Client: The target is the ribosomal processing cysteine protease Prp from Bacillota: MTKVEFFQDKKSNILGYIIDGHTGYDEYGKDIVCAAVSVLAQTGVISLQRNLKLENLTCVIKDGYIQVELPKKINDDDFKNAQIVLKTVLVGIESIMESYSGYITLKYREV

The starting design is an antibody Fv: VH: QVQLVQSGAEVKKPGSSVKVSCKASGGFFRFSIISWVRQAPGQGLEWMGGIILPLRKPNYAQKFQGRVTITADESTSTAYMELSSLRSEDTAVYYCARQFIFPRRGSFWGQGTLVTVSS VL: DIQMTQSPSSLSASVGDRVTITCRASQSVESSLNWYQQKPGKAPKLLIYAASKLASGVPSRFSGSGSGTDFTLTISSLQPEDFATYYCQQTYGTPPTFGQGTKVEIK

Computed backbone of the complex, before any changes:
Amino acid sequence: MTKVEFFQDKKSNILGYIIDGHTGYDEYGKDIVCAAVSVLAQTGVISLQRNLKLENLTCVIKDGYIQVELPKKINDDDFKNAQIVLKTVLVGIESIMESYSGYITLKYREV
Amino acid sequence: QVQLVQSGAEVKKPGSSVKVSCKASGGFFRFSIISWVRQAPGQGLEWMGGIILPLRKPNYAQKFQGRVTITADESTSTAYMELSSLRSEDTAVYYCARQFIFPRRGSFWGQGTLVTVSS
Amino acid sequence: DIQMTQSPSSLSASVGDRVTITCRASQSVESSLNWYQQKPGKAPKLLIYAASKLASGVPSRFSGSGSGTDFTLTISSLQPEDFATYYCQQTYGTPPTFGQGTKVEIK
Repeated sequence: MTKVEFFQDKKSNILGYIIDGHTGYDEYGKDIVCAAVSVLAQTGVISLQRNLKLENLTCVIKDGYIQVELPKKINDDDFKNAQIVLKTVLVGIESIMESYSGYITLKYREV
Repeated sequence: QVQLVQSGAEVKKPGSSVKVSCKASGGFFRFSIISWVRQAPGQGLEWMGGIILPLRKPNYAQKFQGRVTITADESTSTAYMELSSLRSEDTAVYYCARQFIFPRRGSFWGQGTLVTVSS
Repeated sequence: DIQMTQSPSSLSASVGDRVTITCRASQSVESSLNWYQQKPGKAPKLLIYAASKLASGVPSRFSGSGSGTDFTLTISSLQPEDFATYYCQQTYGTPPTFGQGTKVEIK
């Protein structure tokens, strides 16, 4: 089971996400879901870093784990653009879950 | 099918540099980690450094800091490792290895590149 | 750097024997430990990942156990093709260091 957690503020803006994918790699269906989630989550990180050129982005990418968090000091335009990127990743996760809900745990955490 | 093919063996003089290539096929190159590991004759495996491709972030073992440069060309799915100021102790087989962040079920290795440093 | 110490450095065994190789980390690496098999002139081959999970295509006679600092690779019934050098590697920290290797030789 791949664990997906999105961080939110009180206004439901997305501040980042963690993907922890150490569950169920021994089945063919799970490998496809893990690959889809992995590409989607990494694309979010790439877009924040390369397209928006956000500085001081917290990024951890290692075996079985992806974490990204927005910097605490961020201007309004960058924050707005980051919401588009982060919500796109969320839409992708929800779309995968429509057919593969037993393979993904999606949680939110207010920070 | 994931495959890594490295450039051929090289013979180098002390003080020169070597650049080894590692061409990947299969999988999504941008979404992986490429590591470089060497093995001197009769010795164990030694991690030299790697590159986290989604971040374009190289990292190096302290022993090689300042002498090793790891780069990648996403358009050709090729990673490179350059080792400068070569000495006889750098004679080794140099391996590239590819790891996907997910799924974790495999670690894929190139065939190895023998670099011989002799005067 | 996290140091990985393997034991023994070498061993001699017969076909059919049960072989046990250990790996100790200088600090906890949780379950982030791989085992590799290497034959002369060949690249290493992944046997075990995440301390205990069998890599694709690896025979079930190979198993891994442990967490934290102490890890074990077991070959339940040694086969002729298992004579090789075995390495552990931690993937918890950077650099992802290897043990020094254990050579398994035919008796």

How does it sit on the target?

Consultant: Every structure and outcome here is a computed prediction, untested by experiment. Numbering is sequential along each chain; binder residues carry VH or VL, and the others belong to the target.

In CDR-H3, VH F102 nestles among target residues including I19, G21, S38 and I66, while VH I101 lies against I61 and I66. VH Q99 and VH R104 engage D63, and VH R105 pairs with D31. In CDR-H1, VH F31 covers the helical residues V39, Q42 and I46. CDR-H2 rests against C59 and I61, and its backbone hydrogen-bonds to R50.

Client: What does VH Q99L do?

Consultant: It outperforms the start in silico and becomes the current lead. This CDR-H3 glutamine both touches and hydrogen-bonds to target D63; leucine keeps only the packing. Elsewhere, VL Y92 gains a backbone hydrogen bond to K62, and VH R104 leaves G64. A nonpolar side chain may seat the neighbouring loops better.

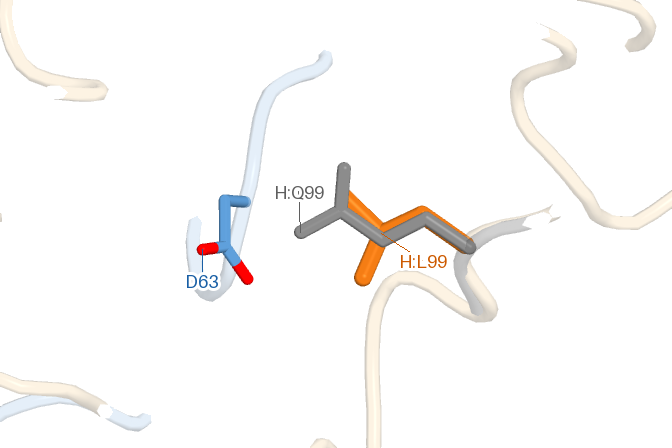
VH Q99L beside target D63, with the old side chain gray, the new one orange and the target's residues blue. Each close-up shows one of several predicted models, with close polar atoms joined by dashes; the description keeps to bonds found in a majority of the models.

Client: And VH R56W?

Consultant: That edit is predicted to impair binding. The CDR-H2 arginine lies against target R50 despite their like charges. Tryptophan removes the repulsion but finds no lasting contact, and VH L53 and VH P54 lose their backbone hydrogen bonds to R50. The arginine probably helps hold this arrangement together.

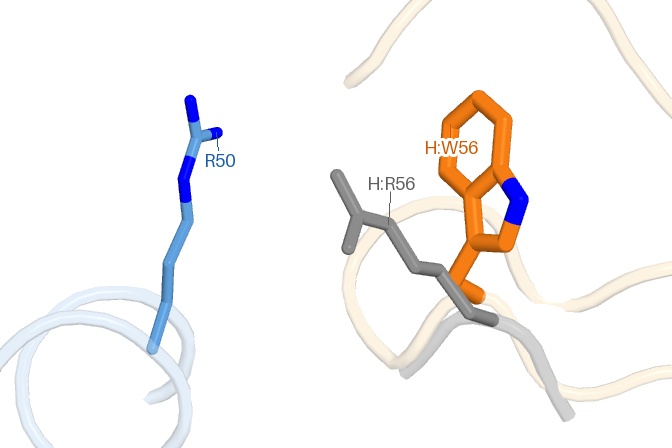
VH R56W with target R50.

Client: How about VH L55I, next door?

Consultant: It underperforms the current lead in silico. Isoleucine keeps leucine's contacts with target C59 and I61 and adds packing and a backbone hydrogen bond with Q49, but VH P54 comes away from I61. Branching nearer the backbone may shift this proline-containing loop unfavorably.

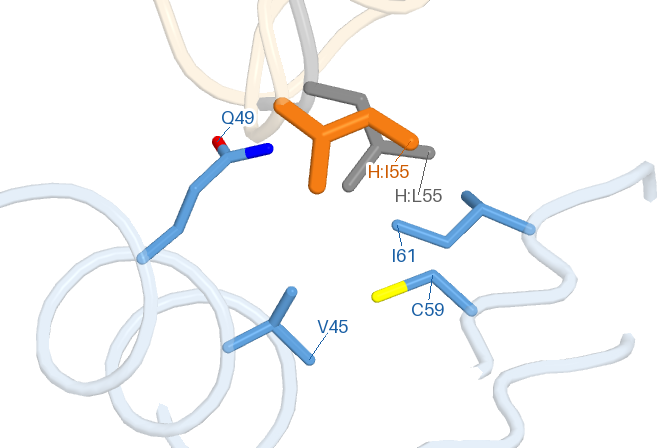
VH L55I among target V45, Q49, C59 and I61.

Client: What happens with VH L55P?

Consultant: It is predicted to impair binding severely. Leucine rests on target C59 and I61, whereas the proline variant cannot be placed reliably, so its contacts are unknown. Consecutive prolines might force CDR-H2 out of shape.

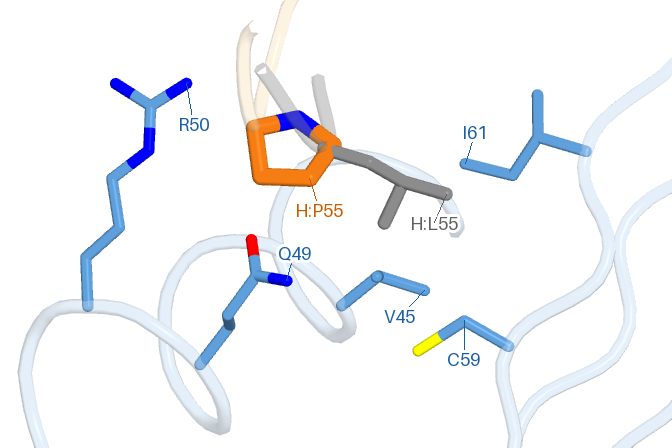
VH L55P, overlaid on the earlier design's pose, with target V45, Q49, R50, C59 and I61.

Client: How does VH R105K fare?

Consultant: It comes out about level in silico, so arginine stays. The CDR-H3 arginine contacts target Y28 and forms a salt bridge with D31. Lysine only grazes D31, while VH R104 regains G64. That salt bridge seems to be dispensable.

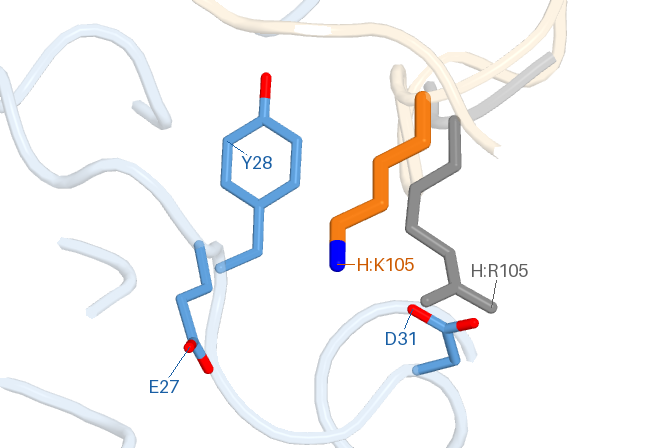
VH R105K near target E27, Y28 and D31.

Client: What about VH L55F+F102Y+R104F?

Consultant: This variant underperforms by a wide margin in silico, and has no dependable docked position. The edits alter the leucine on target C59 and I61, add a hydroxyl to the ring beside I19 and I66, and remove the charge paired with D63. Crowding or lost charge pairing could be responsible, but no single edit can be blamed.

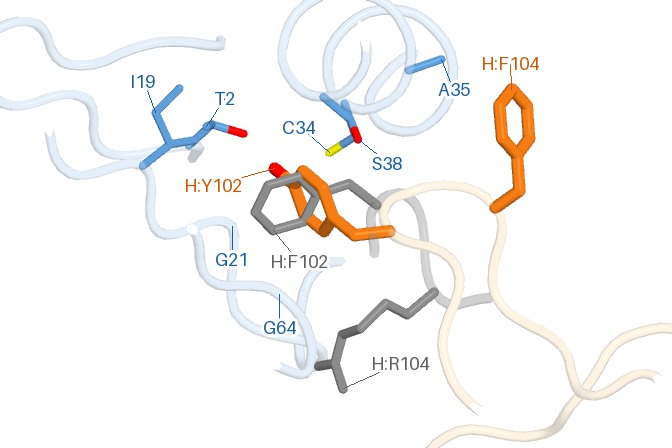
VH F102Y+R104F with target residues including I19, G21, C34, S38 and G64.

Client: And VH P103L?

Consultant: It is predicted to improve binding, and joins VH Q99L in the current lead. Proline in CDR-H3 touches target D31 and A35; leucine keeps only D31. However, VH F100 now reaches A35, VH I33 meets I61, and VH F31 gains a backbone hydrogen bond to Q42, although VH I101 loses its backbone bond to G64. Releasing proline's constraint plausibly lets several loops settle more closely.

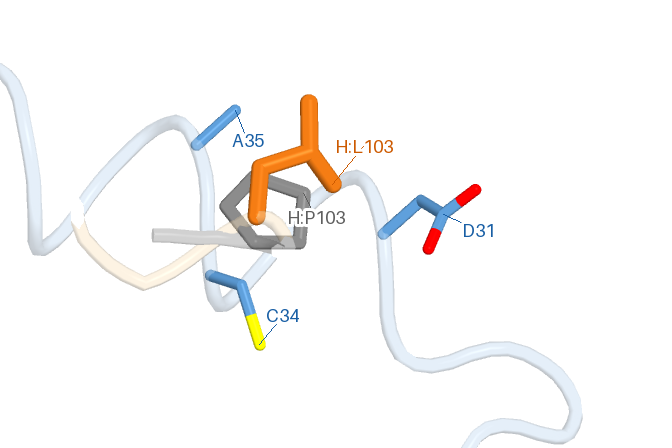
VH P103L beside target D31, C34 and A35.

Client: What comes of VH R30L + VH P54A + VL P96D?

Consultant: The combination outperforms the current lead in silico, and all three edits carry forward. In CDR-H1, VH L30 keeps the contact with target I46 without placing a positive charge near R50. VH A54 retains I46 and the backbone hydrogen bond to R50, giving up Q42 and I61. VL position 96, in CDR-L3, has no consistent target contact before or after. Less repulsion or a more flexible CDR-H2 could help, but the contributions cannot be separated.

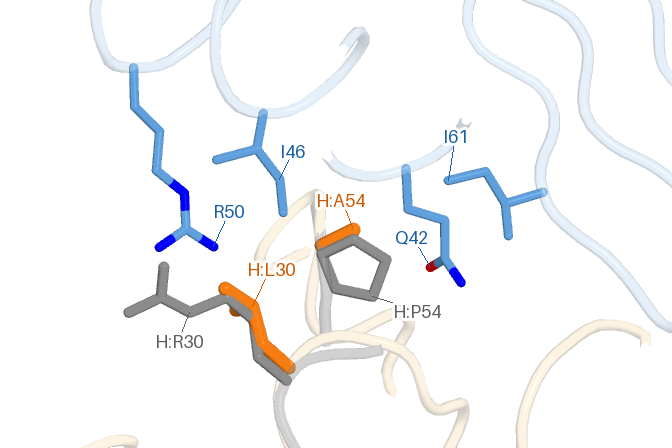
VH R30L+P54A with target Q42, I46, R50 and I61.

Client: What does VH A54L do?

Consultant: It underperforms badly in silico. Leucine keeps alanine's contacts and adds target Q42, V45 and I61. Meanwhile, the backbone hydrogen bonds from VH F31 to Q42 and VH L53 to R50 disappear, as does the packing of VH I33 against I61. The larger side chain probably acts as a wedge, gaining contacts at its neighbours' expense.

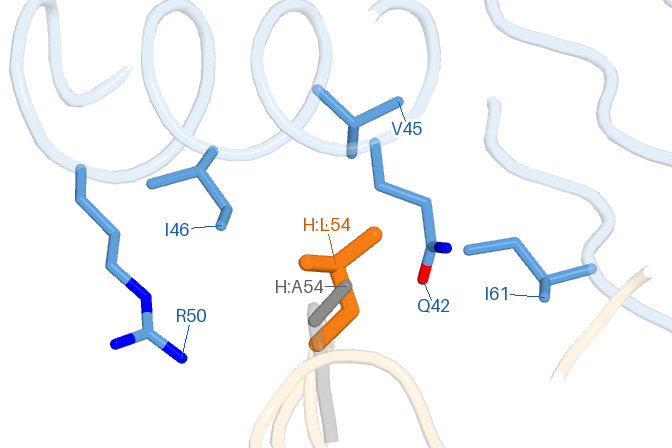
VH A54L among target Q42, V45, I46, R50 and I61.

Client: How about VH F31Y+L53Y+F102W?

Consultant: Together they are predicted to impair binding greatly. In the current lead, VH F31 covers target V39, Q42 and I46, the VH L53 backbone bonds to R50, and VH F102 fits among I19, S38 and I66. No trustworthy arrangement emerges for the variant. Every edit adds bulk, so crowding is plausible, though there are no contacts to confirm or locate it.

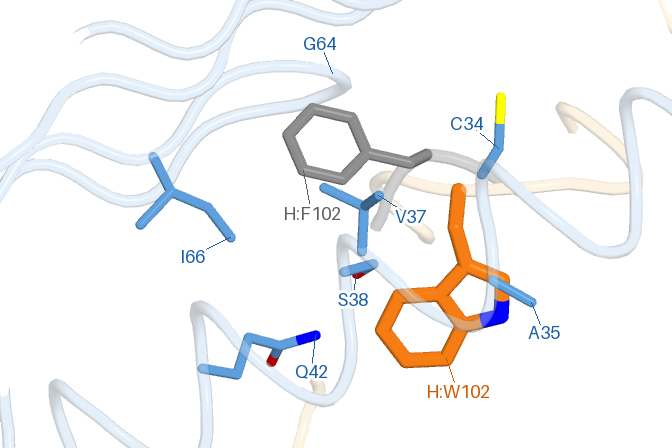
VH F102W with target residues including C34, V37, S38, G64 and I66.

Client: And VL Y92H?

Consultant: Predicted binding is essentially unchanged, and tyrosine stays. Either residue at this CDR-L3 position hydrogen-bonds to target K62 through its backbone, which likely explains why the swap matters little.

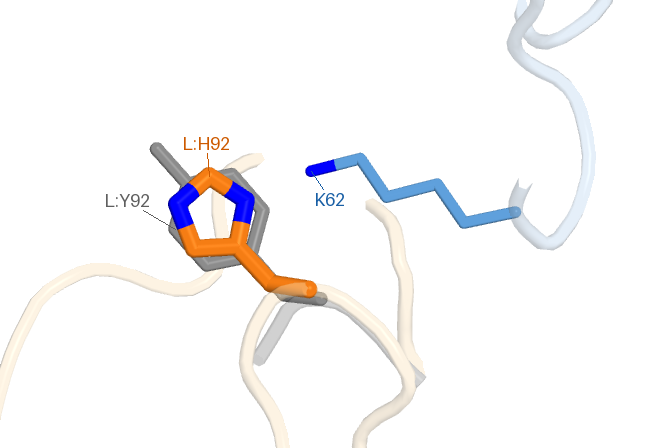
VL Y92H beside target K62.

Client: What about VH S32A+F102L+R104H?

Consultant: This variant roughly matches the current lead in silico and is not adopted. VH position 32 only brushes target Q42 either way. VH L102 keeps I19, V37, S38, G64 and I66 but loses G21 and Y65. VH H104 hydrogen-bonds to D63, whereas the arginine by now has no stable partner, and VH I33 leaves I61. Leucine seems an adequate hydrophobic filler, though the histidine could be masking a cost.

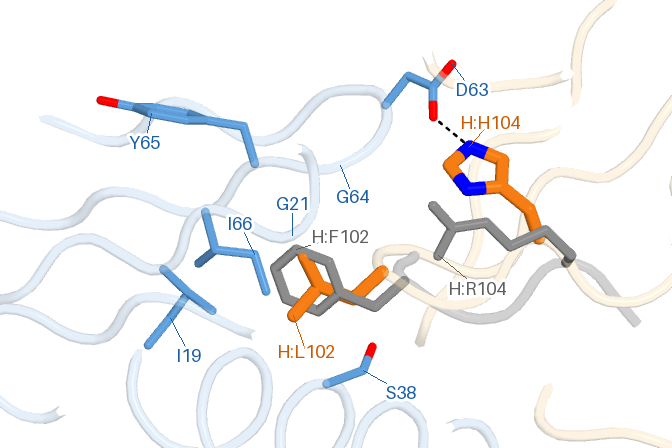
VH F102L+R104H with target residues including I19, S38, D63, Y65 and I66.

Client: How does VH L55I fare on the current lead?

Consultant: This time it makes little difference in silico, and leucine stays. Isoleucine keeps target C59 and trades I61 for Q49. Its earlier penalty comes with VH P54 losing I61, a contact that VH A54 does not have to lose. The effect may therefore depend on the neighbouring residue, although other edits also separate the two backgrounds.

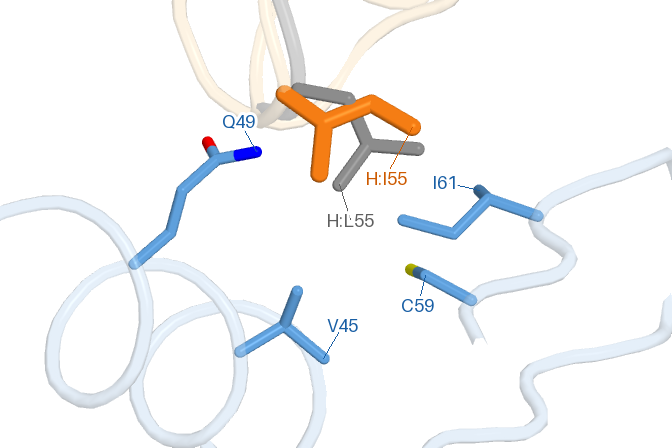
VH L55I beside target V45, Q49, C59 and I61.

Client: What happens with VL T91K?

Consultant: There is no appreciable change in predicted binding, so it is left out. Threonine in CDR-L3 touches and hydrogen-bonds to target D63. Lysine keeps the packing but forms no salt bridge, and VH I33 loses I61. Placing opposite charges near each other does not guarantee that they pair.

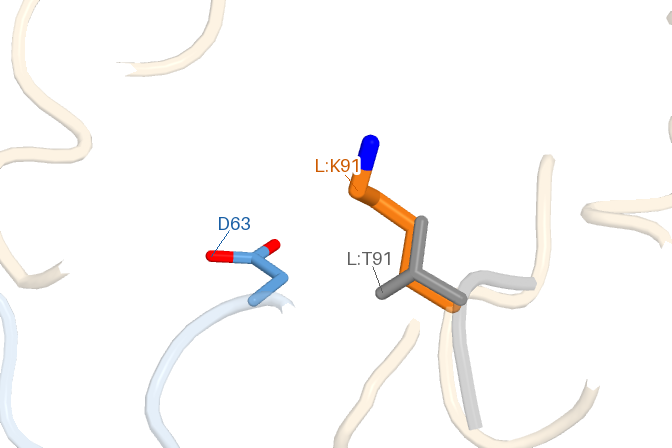
VL T91K with target D63.

Client: And VH L30N?

Consultant: It performs about the same in silico, and the current lead stands. Asparagine gives up leucine's contact with target I46 and just skims Q42, while the framework residue VH E74 loses its salt bridge to R50. Neither interaction appears essential.

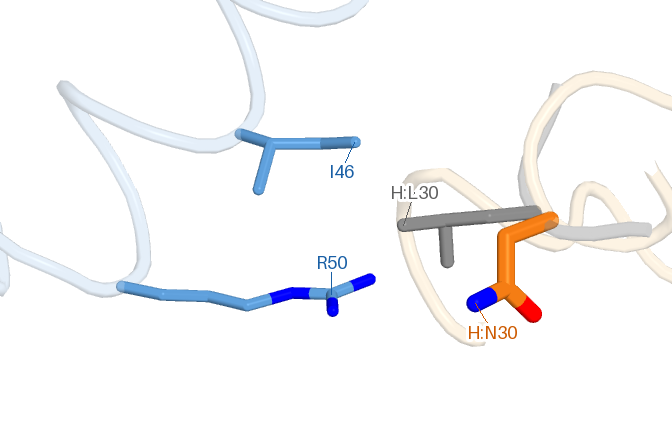
VH L30N near target I46 and R50.

Client: What does VH F31Q do?

Consultant: It is predicted to impair binding sharply. Glutamine still touches target V39 and Q42 and keeps the backbone hydrogen bond to Q42, but it loses I46, and VH F102 loses V37. A flexible polar side chain seems a poor substitute for a ring spanning the hydrophobic face of this helix.

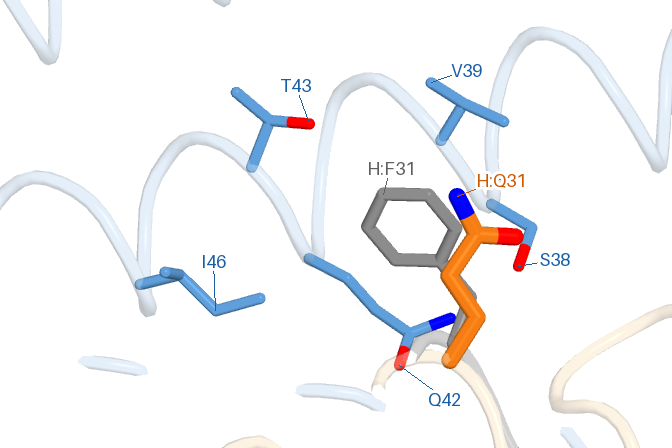
VH F31Q with target S38, V39, Q42, T43 and I46.

Client: Which design is best overall?

Consultant: The one carrying VH R30L+P54A+Q99L+P103L and VL P96D. It far outperforms the start in silico, and its interface is predicted with confidence.

Its sequence is: VH: QVQLVQSGAEVKKPGSSVKVSCKASGGFFLFSIISWVRQAPGQGLEWMGGIILALRKPNYAQKFQGRVTITADESTSTAYMELSSLRSEDTAVYYCARLFIFLRRGSFWGQGTLVTVSS VL: DIQMTQSPSSLSASVGDRVTITCRASQSVESSLNWYQQKPGKAPKLLIYAASKLASGVPSRFSGSGSGTDFTLTISSLQPEDFATYYCQQTYGTPDTFGQGTKVEIK

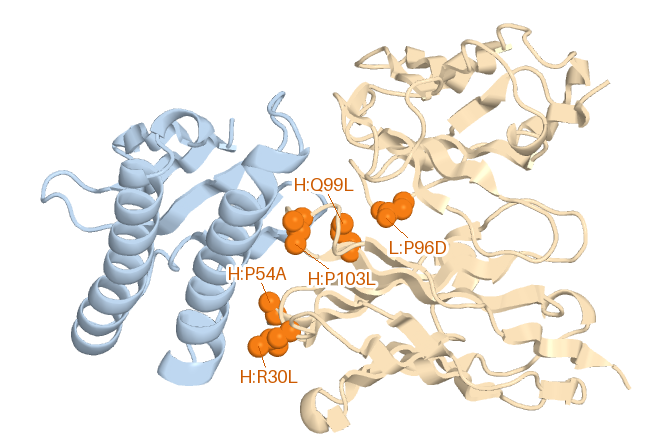
The whole final complex, with the target pale blue, the binder pale orange and side chains that differ from the start as orange spheres.

Client: So what does this target want from a binder?

Consultant: The predictions favor closely fitted hydrophobic side chains, mostly from VH, supported by backbone hydrogen bonds. Phenylalanine at VH 31 spans target V39, Q42 and I46. VH I101 lies against I61 and I66, and VH F102 fills the site around I19 and S38, where leucine is tolerated in one combination. Leucine is preferred to glutamine at VH 99 and to proline at VH 103, even beside the acidic D63 and D31.

In CDR-H2, they favor a compact residue at VH 54, leucine at VH 55 against C59 and I61 (isoleucine passes in the later background), and arginine at VH 56, with the loop's backbone bonded to R50. There is some latitude at VH 30, VH 105, VL 91 and VL 92.

They argue against glutamine at VH 31, leucine at VH 54, proline at VH 55, tryptophan at VH 56, and the groups of aromatic edits that include enlarging VH F102. An added contact is best judged by what it does to the contacts around it.